Interviewer: The target is a 3D domain-containing protein from bacteria, and the binder is a minibinder of 82 residues.
Target sequence: MLVMATAYSSTVWQTDDTPFVTAAGTSVRDGIIANNMLPFGTRIRIPDLYGDKIFVVEDRMHKRKGGYQIDIWFPEYWQAKNFGAQTTLIEILGG
Starting binder: ETLEELFDEIAELAKKLDDPEARAKFSNALAYMRRMLKGDEASAAEFFRALDDLADEYDDEYDEIFDLLYEFMEAFFEERNR
Every structure and every binding result discussed here is a computer prediction, not a laboratory measurement. The first step combines E41D and F48E on helix 3 with E74M and F77Q on helix 4. What do the old residues do?

Designer: Binder Phe77 packs on the target's Leu2, Val3, Met4, Tyr68 and Thr87, while Phe48 covers Met4, Thr6, Gln69 and Ala85. Glu74 packs on Gly66 and Tyr68 and hydrogen-bonds to the backbone of Gly67. Glu41 only grazes Leu2 and Thr87. The combination is predicted to bind far more weakly, so the start remains the running best. The model can't place this variant reliably, so there are no new contacts to read. Probably the polar Gln77 and charged Glu48 suit the nonpolar target side chains poorly.

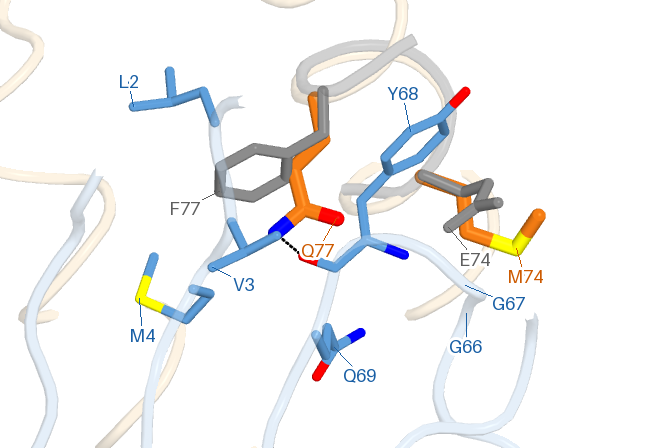
Close-up of F77Q and E74M, with old side chains in gray, new ones in orange and target residues, including Leu2, Met4, Gly67 and Tyr68, in blue. Dashes in these pictures mark polar contacts in a single prediction; only those that persist from model to model count as bonds in the text.

Interviewer: Next come A55V on helix 3, and F77G and N81R on helix 4.

Designer: Ala55 lies close to the target's Arg64 without really packing. Phe77 has the broad contact just described. Asn81 packs on Met1, Leu2 and Tyr68, and its side chain hydrogen-bonds to the backbone of Leu2. This set, too, is predicted to bind far more weakly, and the running best stands. Again the placement is too uncertain to show what replaces those contacts. Glycine has no side chain to fill phenylalanine's place, a likely part of the loss, though the three substitutions can't be separated.

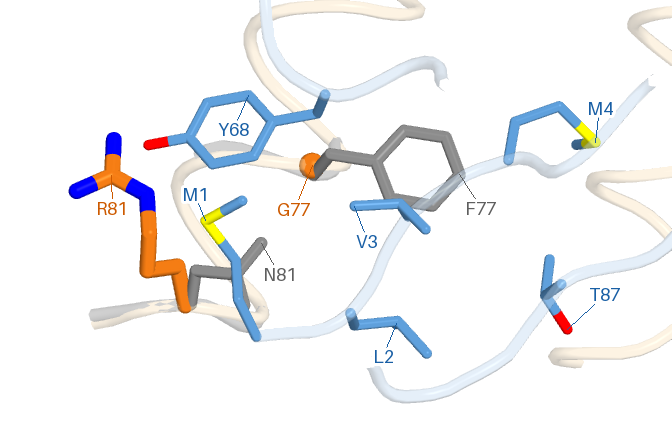
Close-up of F77G and N81R, laid onto the earlier design's pose, with target residues including Met1, Leu2, Met4 and Tyr68.

Interviewer: Now a single substitution, N81M. Methionine is more greasy than asparagine. Does that help beside Met1 and Leu2?

Designer: Asn81 has both the packing and the hydrogen bond to Leu2's backbone at stake. On its own, N81M is predicted to bind far more weakly, and the running best is kept. No dependable pose emerges. Methionine could still pack, but its side chain can't readily replace asparagine's hydrogen bond, which may be what matters.

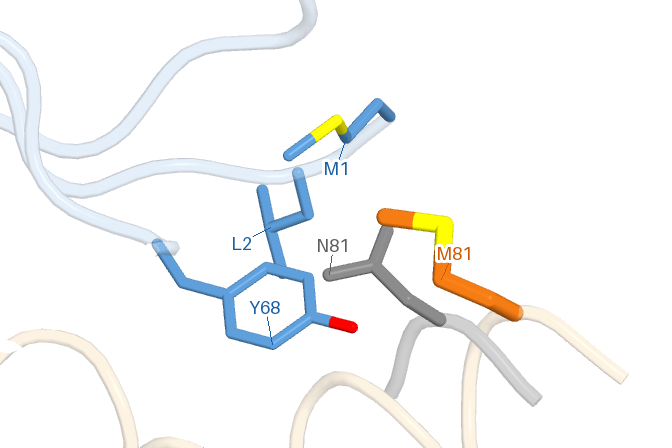
Close-up of N81M, with target residues Met1, Leu2 and Tyr68.

Interviewer: The following step joins E41Q on helix 3 to Y70F and N81G on helix 4.

Designer: Glu41 makes only marginal contact with Leu2 and Thr87, Tyr70 packs on the target's Arg64, and Asn81 holds Leu2 as before. The trio is predicted to bind far more weakly, leaving the running best in place. Its pose is unreliable. Gly81 has no side chain with which to pack or hydrogen-bond, so that substitution is a reasonable suspect, though not an isolated one.

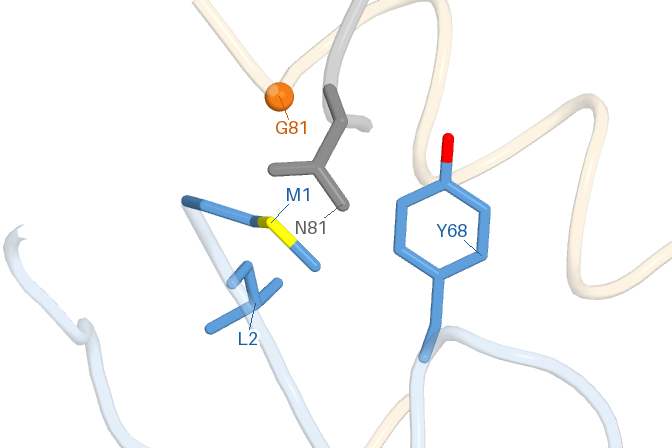
Close-up of N81G, with target residues Met1, Leu2 and Tyr68.

Interviewer: Four together now: A55K on helix 3, then E74G, E78V and N81L on helix 4.

Designer: Ala55 sits near Arg64, Glu74 engages Gly66, Gly67 and Tyr68, Glu78 packs on Tyr68, and Asn81 grips Leu2. The result is predicted to bind far more weakly, and the running best doesn't change. The model settles on no trustworthy arrangement. Gly74 and Leu81 both lack the polar groups behind the two original hydrogen bonds to target backbone, a plausible cause.

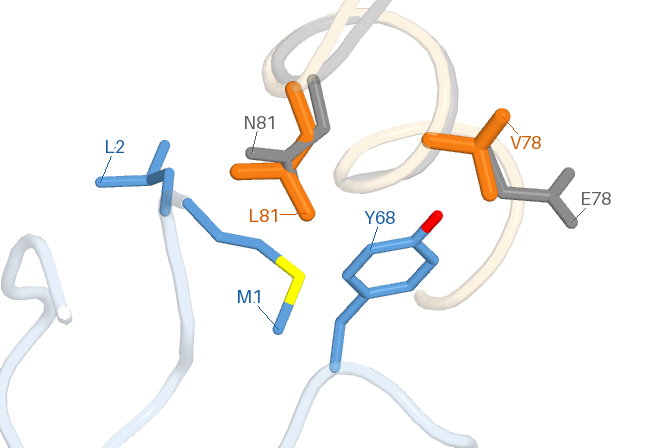
Close-up of N81L and E78V, laid onto the earlier design's pose, with target residues Met1, Leu2 and Tyr68.

Interviewer: What about Y70A, E74K, F77W and E78D, all on helix 4?

Designer: The old residues are Tyr70 on Arg64, Glu74 on the Gly66 to Tyr68 stretch, Phe77 on its nonpolar patch and Glu78 on Tyr68. Here as well the variant is predicted to bind far more weakly, so the running best holds. This time there is a pose to inspect, and it has shifted. Trp77 keeps Leu2, Tyr68 and Thr87 but loses Val3 and Met4. Ala70 and Lys74 have no steady target contact, while Asp78 hydrogen-bonds to Tyr68. Binder Asp56 gains a salt bridge with Lys65, evidently not enough to compensate. Tryptophan's greater bulk may fit less well, but the other substitutions cloud that reading.

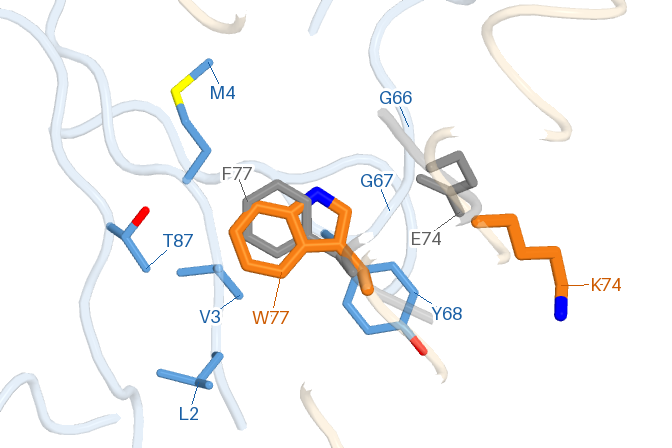
Close-up of F77W and E74K, with target residues including Leu2, Met4, Gly67 and Tyr68.

Interviewer: Y70R comes alone. Doesn't that put a positive side chain beside Arg64?

Designer: It does, where Tyr70 had packed on Arg64. Yet there is essentially no predicted change in binding, and the running best stays. Arg70 packs on both Arg64 and Gly66. Elsewhere, binder Phe48 trades Thr6 and Gln69 for Thr87, and Asp56 forms a salt bridge with Lys65. Arginine's long side chain can probably still pack here despite the like charges.

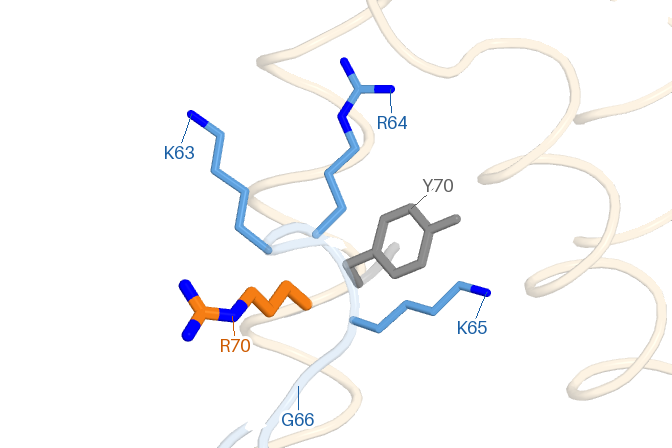
Close-up of Y70R, with target residues Lys63, Arg64, Lys65 and Gly66.

Interviewer: Then A45L on helix 3, with Y70E and E74Y on helix 4.

Designer: Ala45 packs on Met4, Tyr70 on Arg64, and Glu74 on Gly66 and Tyr68 with its bond to Gly67. The set is predicted to bind more weakly, though the drop is smaller than in the worst steps, and the running best is retained. The pose shifts. Leu45 touches Gln86 instead of Met4, Glu70 merely skims Lys63 and Arg64, and Tyr74 keeps only Tyr68. Phe77 also loses Met4. Tyr74's failure to restore the bond to Gly67 may contribute.

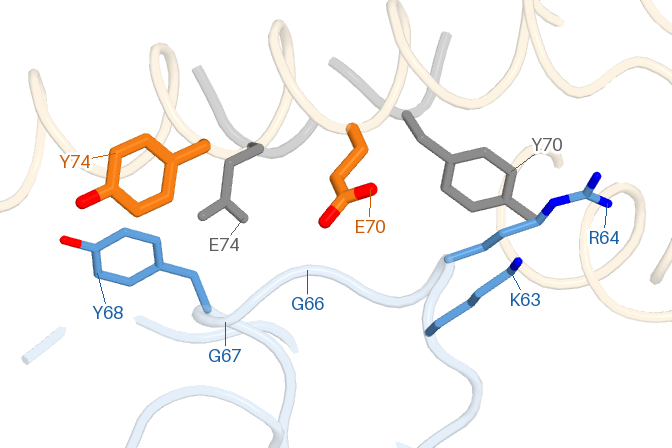
Close-up of E74Y and Y70E, with target residues including Arg64, Gly67 and Tyr68.

Interviewer: Y70Q, F77M, R80V and N81Y are next, all on helix 4.

Designer: Arg80 packs on Leu2, and the other three have the roles already described. The step is predicted to bind far more weakly, and the running best survives. No pose is dependable enough to interpret. Met77 is nonpolar but not aromatic, and Tyr81 is much larger than asparagine; either could hurt, and the data don't say which.

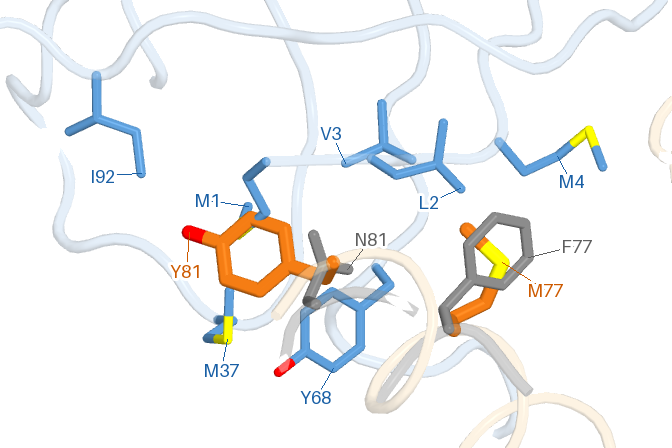
Close-up of F77M and N81Y, laid onto the earlier design's pose, with target residues including Met1, Leu2, Met4 and Tyr68.

Interviewer: And E41A on helix 3 with E74L and F77L on helix 4?

Designer: Glu41 has its faint contact with Leu2 and Thr87, Glu74 its hydrogen bond to Gly67, and Phe77 its five target neighbors. The trio is predicted to bind far more weakly, so the running best remains. Leu77 reaches only Leu2, Leu74 packs only on Tyr68, and Ala41 touches nothing steadily. Leucine is smaller than phenylalanine and lacks its aromatic ring, which fits the shrunken contact.

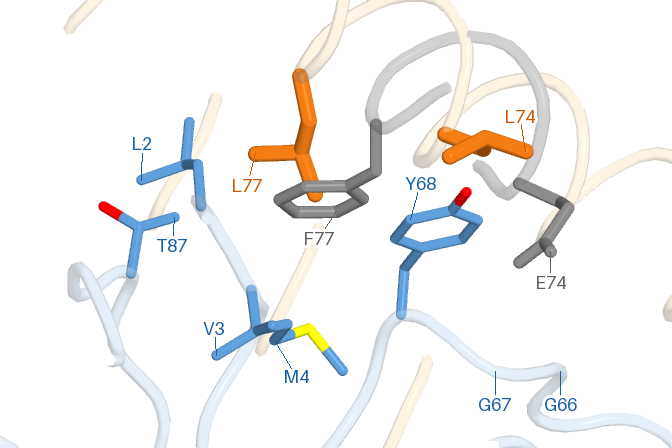
Close-up of F77L and E74L, with target residues including Leu2, Met4, Gly67 and Tyr68.

Interviewer: F77L returns in the next step, now with F48I, E74I and N81K.

Designer: Four contact residues change at once: Phe48 and Phe77 on the nonpolar surface, Glu74 at Gly67 and Asn81 at Leu2. The combination is predicted to bind far more weakly, and the running best is unchanged. The placement can't be trusted. Isoleucine can't make glutamate's side-chain hydrogen bond, one likely cost among several.

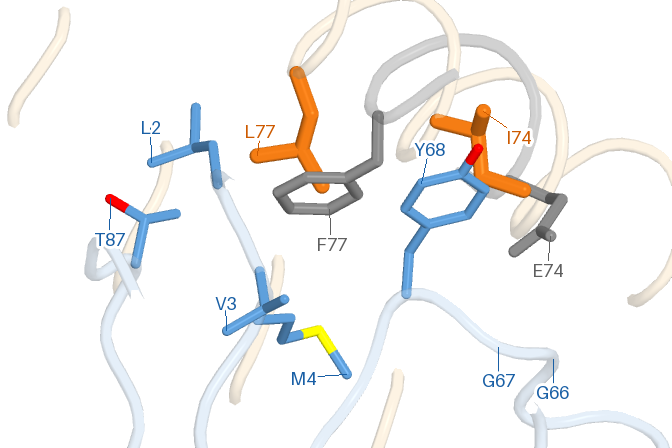
Close-up of F77L and E74I, with target residues including Leu2, Met4, Gly67 and Tyr68.

Interviewer: E78Q, by itself, removes a negative charge from helix 4.

Designer: Glu78 packs on Tyr68. Predicted binding is about level, so the running best stays put. Gln78 packs on Tyr68 too. The two side chains are similar in size, and the charge seems to matter little here.

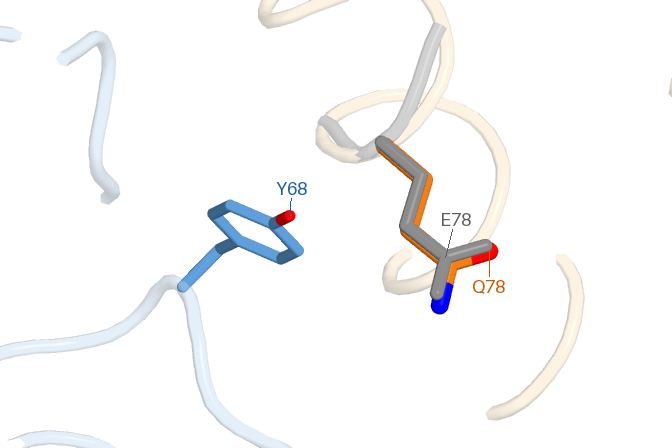
Close-up of E78Q, with target residue Tyr68.

Interviewer: Now A45V alone, on helix 3.

Designer: Ala45 touches only Met4. With valine, the binder is predicted to bind more tightly, and A45V is carried forward in the new running best. Val45 packs on Met4, Ala85 and Gln86. A slightly larger nonpolar side chain probably covers more of this surface.

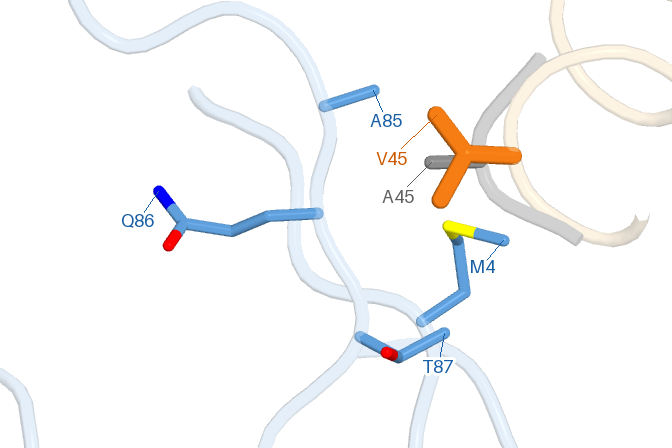
Close-up of A45V, with target residues Met4, Ala85, Gln86 and Thr87.

Interviewer: On top of that come E41L, A50V and D52R on helix 3, and F66Y on helix 4.

Designer: In this running best, Asp52 has a salt bridge with Lys65; Glu41, Ala50 and Phe66 have no steady target contact. Despite giving up that salt bridge, the set is predicted to bind more tightly, and all four substitutions carry forward. Leu41 packs on Leu2 and Thr87, a sensible match for a nonpolar side chain. Tyr66 brushes Arg64, Asp63 and Asp67 form salt bridges with it, and Tyr70 adds Lys65. Val50 and Arg52 make no steady contact. The credit can't be divided.

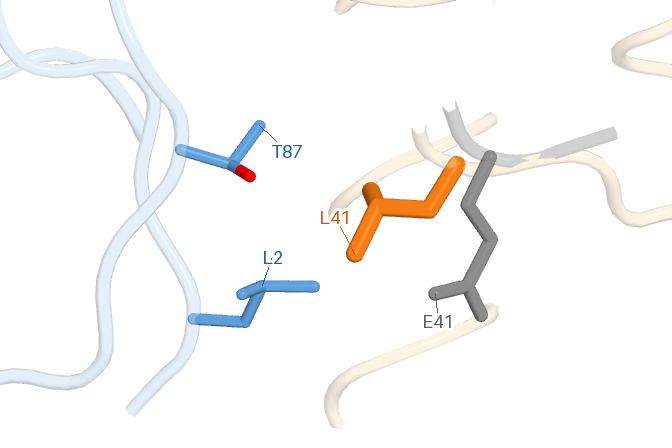
Close-up of E41L, with target residues Leu2 and Thr87.

Interviewer: Next, F48V on helix 3 with E61K and M73L on helix 4. Isn't shrinking Phe48 risky?

Designer: Phe48 now packs on Met4, Thr6 and Ala85, Met73 barely meets Met4 and Gln69, and Glu61 is off the interface. The trio is predicted to bind more tightly, and all three substitutions join the running best. Val48 keeps Met4 and Ala85, and Leu73 packs on Gln69. Arg52 now hydrogen-bonds to Gly84's backbone, while Tyr66 packs on Arg64 and Tyr70 reaches Gln69. Val45 loses Met4, however, and Arg49 loses a hydrogen bond to Ala85's backbone, so the contacts don't single out a cause.

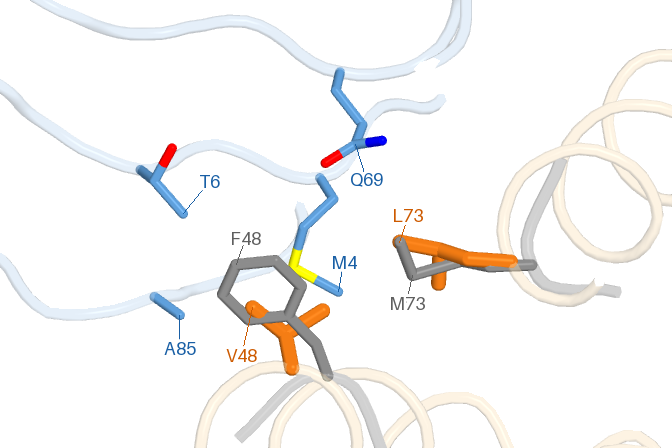
Close-up of F48V and M73L, with target residues Met4, Thr6, Gln69 and Ala85.

Interviewer: A44H on helix 3 is then combined with Y66R, Y70A and E74A on helix 4.

Designer: Ala44 hardly meets Met4. Tyr66 packs on Arg64, Tyr70 on Arg64, Lys65 and Gln69, and Glu74 hydrogen-bonds to the backbones of Gly67 and Tyr68. The group is predicted to bind far more weakly, and the running best stands. No firm pose remains. Alanine at 70 and 74 is too small to replace those contacts, and Arg66 would bring positive charge toward Arg64; any of these may contribute.

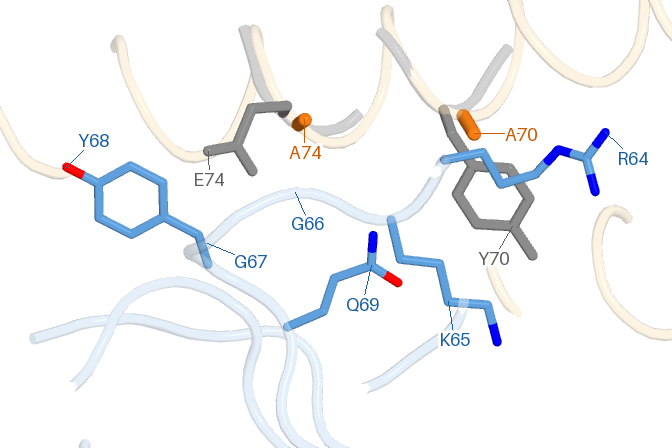
Close-up of E74A and Y70A, laid onto the earlier design's pose, with target residues including Arg64, Lys65, Gly67 and Gln69.

Interviewer: S27F on helix 2, D59P in a loop, and L69A and Y70D on helix 4 come next.

Designer: Only Tyr70 touches the target, at Arg64, Lys65 and Gln69. Predicted binding is about the same, so none of the four is adopted. Asp70 forms a salt bridge with Lys65 and a hydrogen bond to Gln69, and still packs on Arg64. Its negative charge suits this positive patch, which may offset the loss of the aromatic ring.

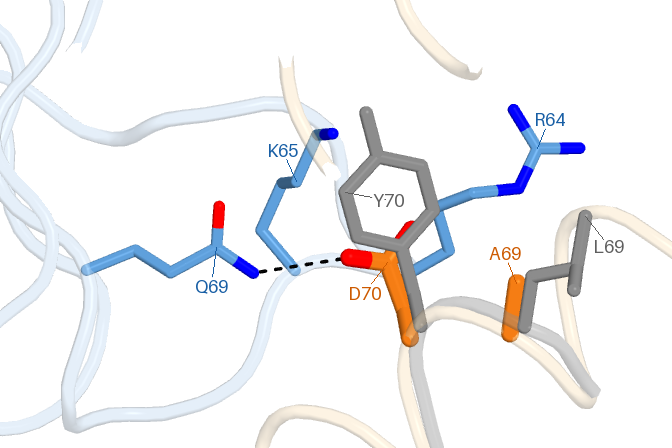
Close-up of Y70D and L69A, with target residues Arg64, Lys65 and Gln69.

Interviewer: And A31G, alone on helix 2?

Designer: Ala31 has no steady target contact. The substitution is predicted to leave binding roughly unchanged, and the running best keeps Ala31. Gly31 makes no contact either, consistent with a position away from the interface.

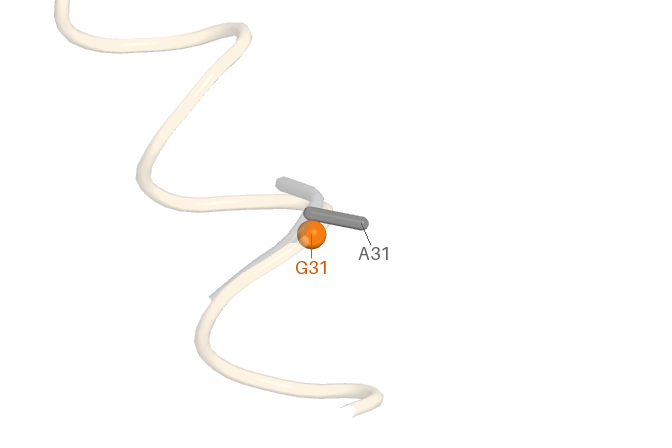
Close-up of A31G, with no target residue close enough to be drawn.

Interviewer: D63N, also alone, sits on helix 4.

Designer: Asp63 has a salt bridge with Arg64. Predicted binding barely differs, and the running best keeps Asp63. Asn63 hydrogen-bonds to Arg64 instead. That polar contact, with Asp67 nearby to supply negative charge, may be enough.

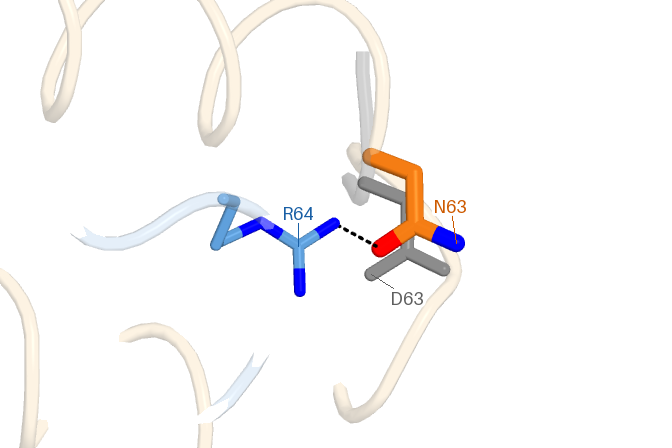
Close-up of D63N, with target residue Arg64.

Interviewer: Which design finishes as the overall best?

Designer: The one that carries A45V, then E41L, A50V, D52R and F66Y, then F48V, E61K and M73L. It is predicted to bind far more tightly than the start.
Final binder: ETLEELFDEIAELAKKLDDPEARAKFSNALAYMRRMLKGDLASAVEFVRVLRDLADEYDDKYDEIYDLLYEFLEAFFEERNR

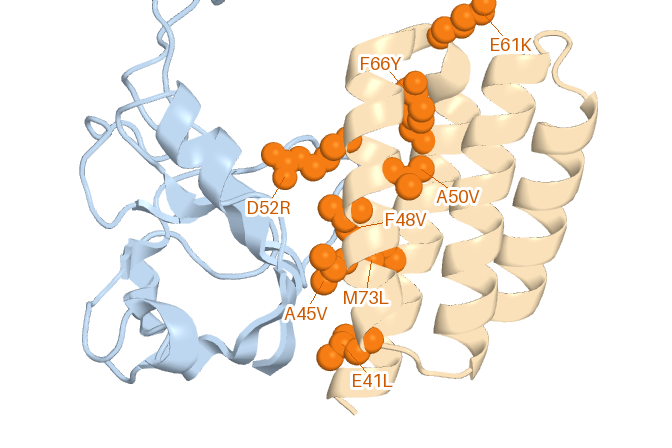
The whole final complex, with the target in pale blue, the binder in pale orange and the side chains that differ from the start as orange spheres.

Interviewer: So what does this target want from a binder?

Designer: The predictions favor a nonpolar face on helix 3: leucine at 41 for Leu2 and Thr87, and valine at 45 and 48 around Met4, Ala85 and Gln86. Only A45V is proven alone in the model; leucine at 45 appears just once, in a weaker combination.

On helix 4, they favor keeping Phe77 against Leu2, Val3, Met4, Tyr68 and Thr87. Glycine, glutamine, methionine, leucine and tryptophan all appear there in much weaker sets, though never alone. Asn81 is the clearest polar anchor, since N81M fails by itself and every other replacement sits in a failing set. Glu74, which bonds to the backbone around Gly67, also looks worth keeping, with the same caution about combined substitutions.

Around Arg64 and Lys65, the predictions favor aspartates at 63 and 67 and tyrosines at 66 and 70, but with latitude: D63N and Y70R alone change little. Position 78 accepts glutamine as readily as glutamate. What to avoid, then, is trading away the side chains at 74, 77 and 81, or putting charge into the nonpolar patch around Met4.